# Mutating a minibinder against SsrA-binding protein

The target is SsrA-binding protein from Eubacteriales, the partner of tmRNA in rescuing stalled bacterial ribosomes. The starting design, a helical minibinder of 65 residues, sits on a patch of strands and loops that mixes aromatic, aliphatic and charged side chains. All structures and binding outcomes here are computed predictions, untested by experiment.

Target sequence: MAKGEGKLIANNKKAYHDYFILEKHEAGIVLHGTEVKSLRMGQCSIKEAFIRVEDGEIFIYGMHISPYEKGNIFNKDPLRVRKLLLHKNEINKLFGKMKEKGNTLVPLRVYFSDSLVKVEIGLAKGKKQYDKREDIAKKDQKREAQREFKVRNLG

Starting binder sequence: EIHVDPELIARVLELLREYGSPRLAGYVRHYLRRAYREGDARMYYSVLRTGIRMARGLVEMAARQ

Binder helix 2 meets target E48, H64, P67 and L79, while helix 3 covers target F50, R52, Y61 and the loop around D77. Each trial mutates the reference, meaning the best design so far, and is compared with it.

## Trial 1: A10K and Y27I

If A10K and Y27I are introduced, binding is predicted to weaken greatly. Binder Y27 rests against target H64 and L79, whereas I27 finds no lasting partner and the binder docks differently. Position 10 has no stable contact before or after. The shorter, branched isoleucine may lack the necessary reach, though neither mutation is isolated. Both are discarded.

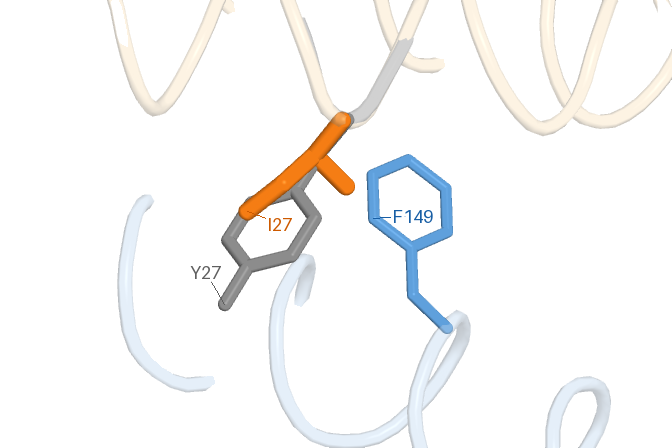
Y27I near target F149, with the old binder overlaid on the new pose, the old side chain gray, the new one orange and target residues blue. Here and below, any dashes link polar atoms that lie close in one sampled model; the discussion ignores those that don't recur across predictions.

## Trial 2: Y27R and G57A

Predicted affinity with Y27R and G57A is compromised. The binder adopts another pose, with R27 only grazing target F149 and A57 grazing target A137. The tyrosine's contacts with target H64 and L79 disappear, as does the glycine's backbone hydrogen bond to target R52. Either mutation, or their combination, could be responsible, and the reference stands.

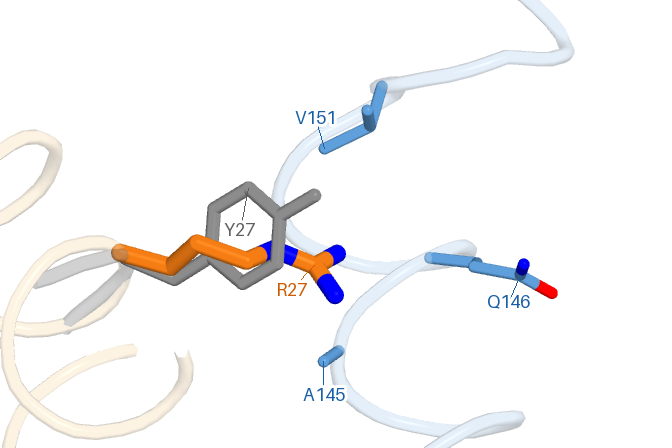
Y27R with target A145, Q146 and V151, the old binder overlaid on the new pose.

## Trial 3: I52R

I52R is predicted to be beneficial for binding. Neither side chain at this helix 3 position touches the target consistently, so its contacts do not explain the gain. I52R is carried forward in the new reference.

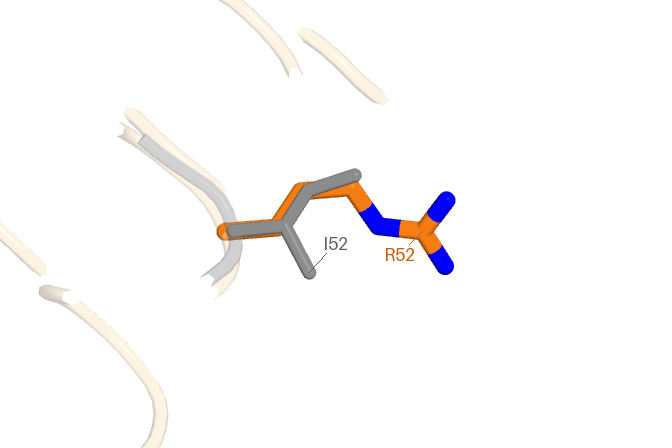
I52R, with no target residue near enough to draw.

## Trial 4: R34W and L58M

The variant with R34W and L58M loses a great deal of predicted affinity. Binder position 34, on helix 2, still skims target P67, and position 58, on helix 3, still leans on target F50, but the pose shifts. The bulky tryptophan or the more flexible methionine may disturb the fit; the contacts cannot say which. Neither is kept.

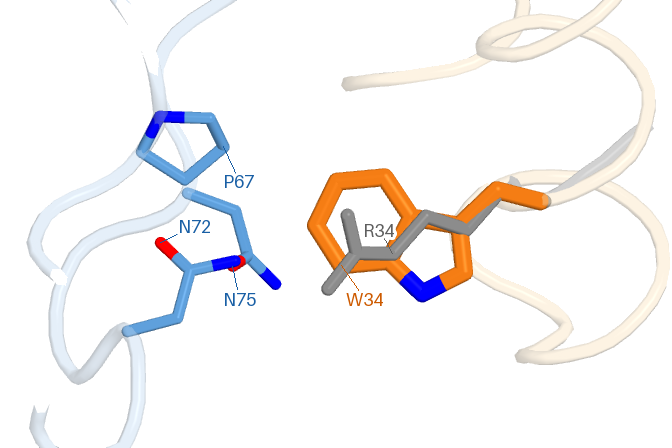
R34W with target P67, N72 and N75, the old binder overlaid on the new pose.

## Trial 5: R53M

In this binder, R53M hardly alters predicted binding. In the reference, R53 on helix 3 forms a salt bridge with target E54, hydrogen-bonds to Y61 and lies against Y61 and V81. Methionine retains only the V81 contact, suggesting that the polar interactions add little net benefit. The reference keeps R53.

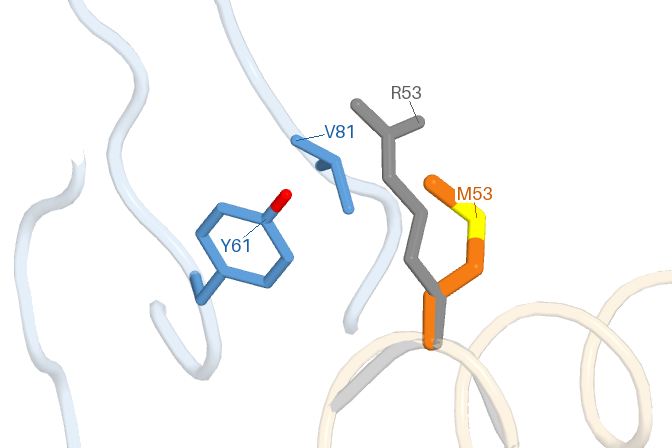
R53M with target Y61 and V81, the old binder overlaid on the new pose.

## Trial 6: G20Q and G57A

If G20Q and G57A are introduced, binding is predicted to improve. Where binder G20 on helix 1 has no lasting contact, Q20 hydrogen-bonds to the backbone of target E48 and lies against F50. On helix 3, A57 exchanges the glycine's backbone hydrogen bond to target R52 for packing against F50, R52 and Y61. Both side chains plausibly fill space around target F50, so neither earns the credit alone.

Both join I52R in the new reference. This design also lies along the target's C-terminal helix, with binder V4, I9, L32 and R33 against target F149.

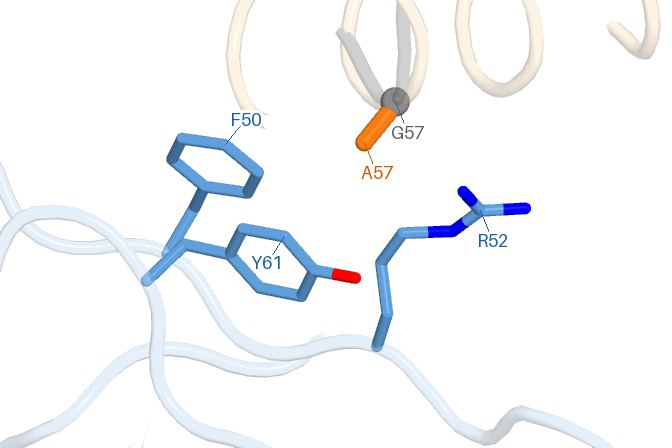
G57A with target F50, R52 and Y61, the old binder overlaid on the new pose.

## Trial 7: L58Y

L58Y is predicted to be severely detrimental to binding. Tyrosine still meets target F50, but binder M54 loses its contact with that ring and Q20 loses its hydrogen bond to the target E48 backbone. Binder L24 now touches target G62 and A57 gains a backbone hydrogen bond to target R52, without making up the loss. The larger side chain probably disrupts a close fit around F50, and L58 stays.

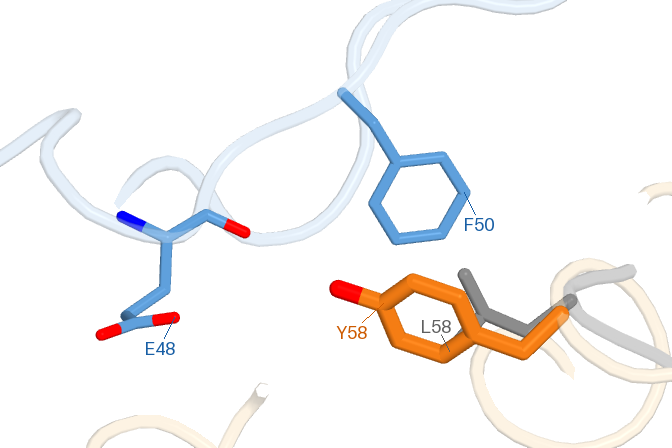
L58Y with target E48 and F50.

## Trial 8: Q20Y and Y44R

The variant with Q20Y and Y44R loses predicted affinity sharply. Binder Y20 preserves the glutamine's interactions, adding packing against target E48 and a hydrogen bond to the A49 backbone. Position 44 on helix 3 has no stable partner either way. The pose shifts: binder V47 reaches target D77, while V4 and I9 leave target F149 and A10 leaves target K142. The cause is unresolved, but richer local contacts clearly do not guarantee a better design. Both mutations are dropped.

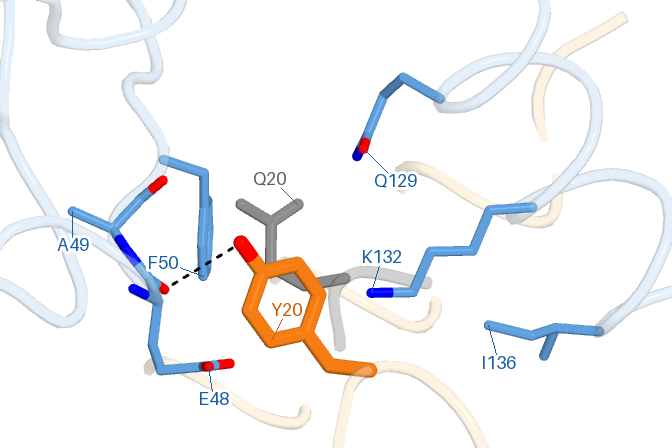
Q20Y with target E48, A49, F50, Q129, K132 and I136.

## Trial 9: Y27R and M54I

In this binder, Y27R with M54I leaves predicted binding about the same. R27 maintains the tyrosine's contacts with target H64 and L79 and adds a hydrogen bond to H64. I54 holds target F50 but gives up Y61. Elsewhere, binder L24 gains target L79 and L32 loses target F149. These small changes may offset one another, and the reference stands.

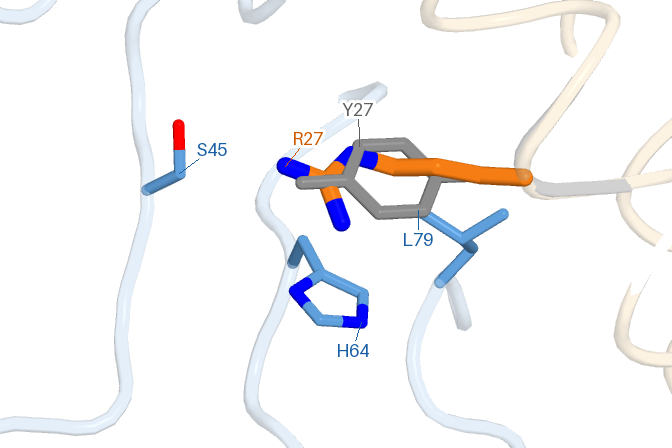
Y27R with target S45, H64 and L79, the old binder overlaid on the new pose.

## Trial 10: E14L and R33Q

If E14L and R33Q are introduced, binding is expected to stay about the same. Binder E14 rests on target K138, whereas L14 only brushes K142, and Q33 gives up the arginine's contacts with target E148 and F149. The pose shifts, and binder V4, I9 and A10 lose the same contacts as in trial 8. This suggests that these contacts with the target helix contribute little. Neither mutation is adopted.

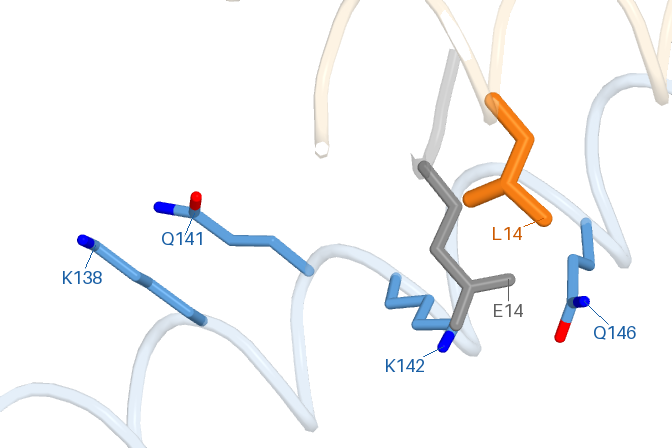
E14L with target K138, Q141, K142 and Q146.

## Trial 11: Y36L

Predicted affinity with Y36L is essentially unaltered. On helix 2, Y36 only skims target R152, while L36 settles against F149, a natural partner for leucine. Binder E7 and E14 also pick up target K142 and Q141, respectively. Extra contact with this helix apparently brings little, and Y36 stays.

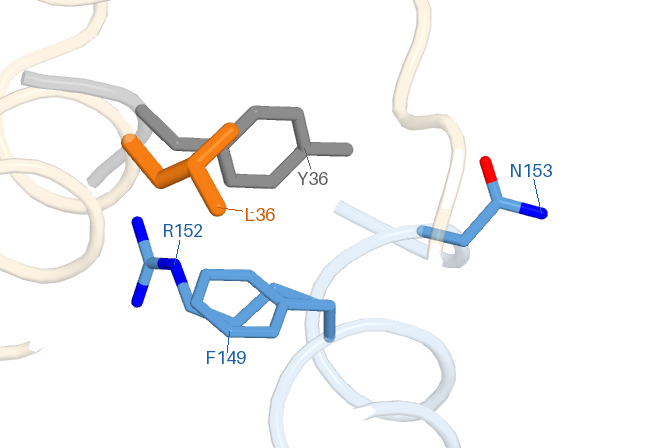
Y36L with target F149, R152 and N153.

## Trial 12: R53K

R53K is predicted to be neutral for binding. The shorter lysine preserves the charge but loses the salt bridge to target E54 and scarcely reaches Y61 and V81. The pose shifts, again separating binder V4 and I9 from target F149 and A10 from K142. As with methionine, arginine's particular interactions seem dispensable. The reference is unchanged.

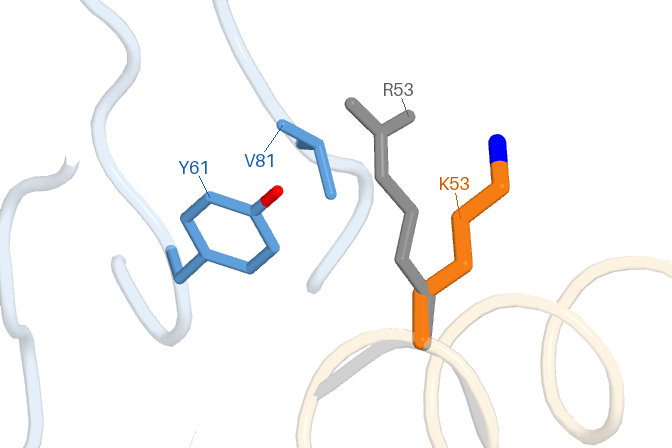
R53K with target Y61 and V81, the old binder overlaid on the new pose.

## Trial 13: Y27R

The Y27R variant keeps its predicted affinity. Arginine again lies against target H64 and L79 and hydrogen-bonds to H64, while binder R42 gains a hydrogen bond to the target I73 backbone. Its long chain and flat tip can apparently stand in for the ring, so the loss in trial 2 probably depends on that earlier sequence background. Y27 is retained.

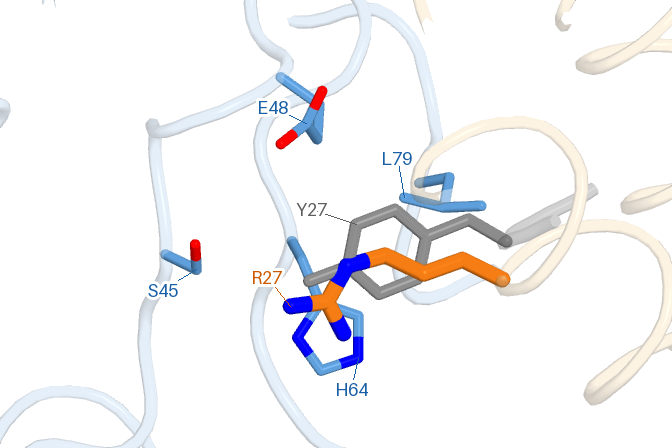
Y27R with target S45, E48, H64 and L79.

## Trial 14: E18H

In this binder, E18H does not appreciably alter predicted binding. On helix 1, a glancing contact with target K138 gives way to histidine packing against R133 and I136, and binder R42 gains a hydrogen bond to the target I73 backbone. Added contact in this region again seems to matter little, and E18 stays.

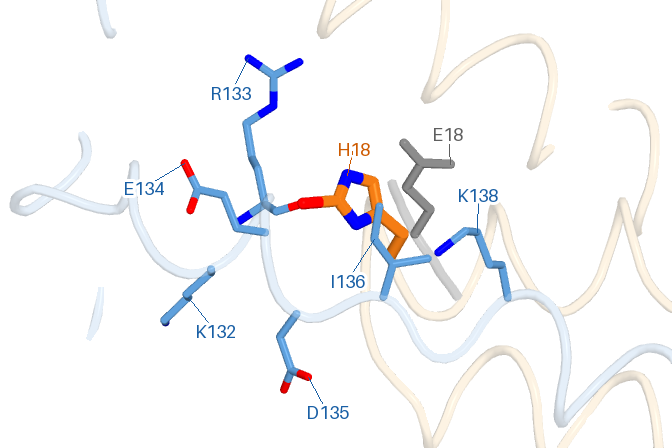
E18H with target R133, I136, K138 and their neighbors.

## Trial 15: V4I and R17K

If V4I and R17K are introduced, binding is predicted to stay about level. In the binder's N-terminal loop, position 4 leaves target F149 and only brushes N153. On helix 1, K17 retains target Q141 but loses A137. Both mutations conserve side-chain character and appear to cost only minor contacts. Neither is carried forward.

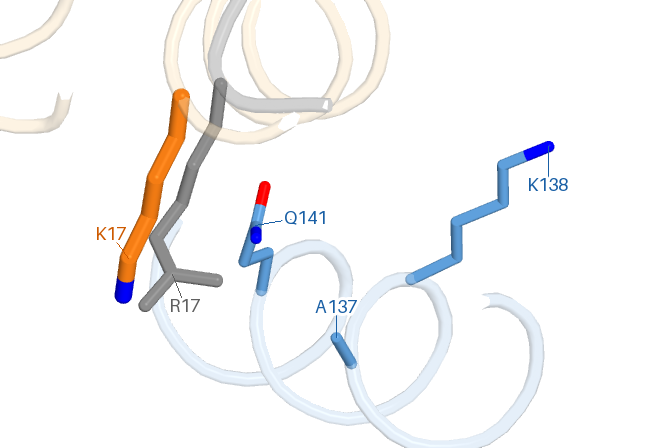
R17K with target A137, K138 and Q141.

## Trial 16: S21H and L24V

Predicted affinity with S21H and L24V is compromised. In the reference, the binder's loop residue S21 hydrogen-bonds to target E48, and L24 on helix 2 lies against it. H21 bonds to the E48 backbone and presses on E48 and F50, while binder Q20 loses its own bond to that backbone. V24 no longer offers the leucine's packing, although its backbone and that of binder R23 now hydrogen-bond to E48. Histidine may displace Q20, or valine may be too short. Both are rejected.

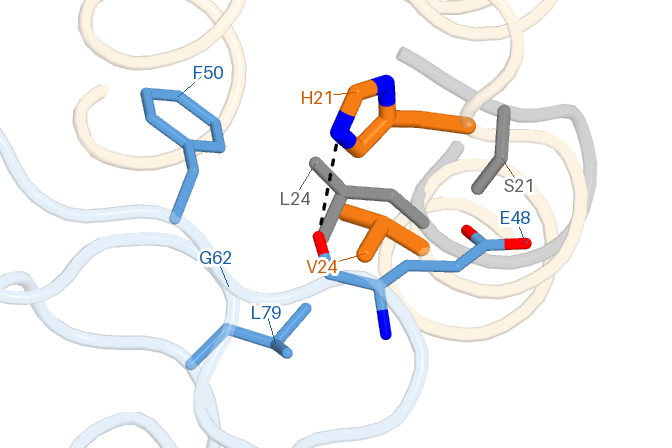
S21H and L24V with target E48, F50, G62 and L79.

## The design with G20Q, I52R and G57A

The best design overall is the reference from trial 6. It is predicted to bind better than the start, and its interface is modelled with confidence.

Final binder sequence: EIHVDPELIARVLELLREYQSPRLAGYVRHYLRRAYREGDARMYYSVLRTGRRMARALVEMAARQ

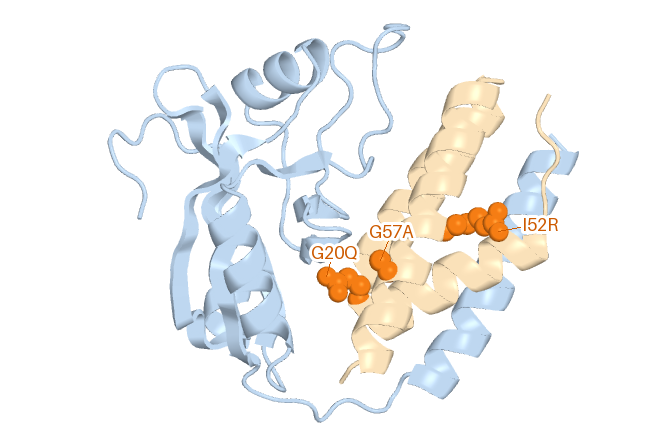
The final complex, with the target pale blue, the binder pale orange and the side chains from G20Q, I52R and G57A as orange spheres.

## What this target wants from a binder

The predictions favor a close fit around target F50, supplied by binder Q20, M54, A57, L58 and M61. Glutamine at 20 and a small alanine at 57 help as a pair, and leucine is the best residue tried at 58. Nearby, a small hydrogen-bonding S21 and a hydrophobic L24 suit target E48. Arginine at binder position 52 is also favored, despite having no stable target contact.

Binder position 27 appears to need enough reach for target H64 and L79, provided by tyrosine or, in the improved background, arginine. Binder Y31, T50 and E60 make polar links to target H64, D77 and R52, respectively, though their importance is untested. Position 53 tolerates methionine or lysine, and most changes facing the target's C-terminal helix have little predicted effect.

The predictions argue against tyrosine at 58 and against the pairs A10K with Y27I, R34W with L58M, Q20Y with Y44R, and S21H with L24V. Overall, they favor preserving the fit around target E48 and F50 over adding bulk there or collecting contacts at the edge of the site.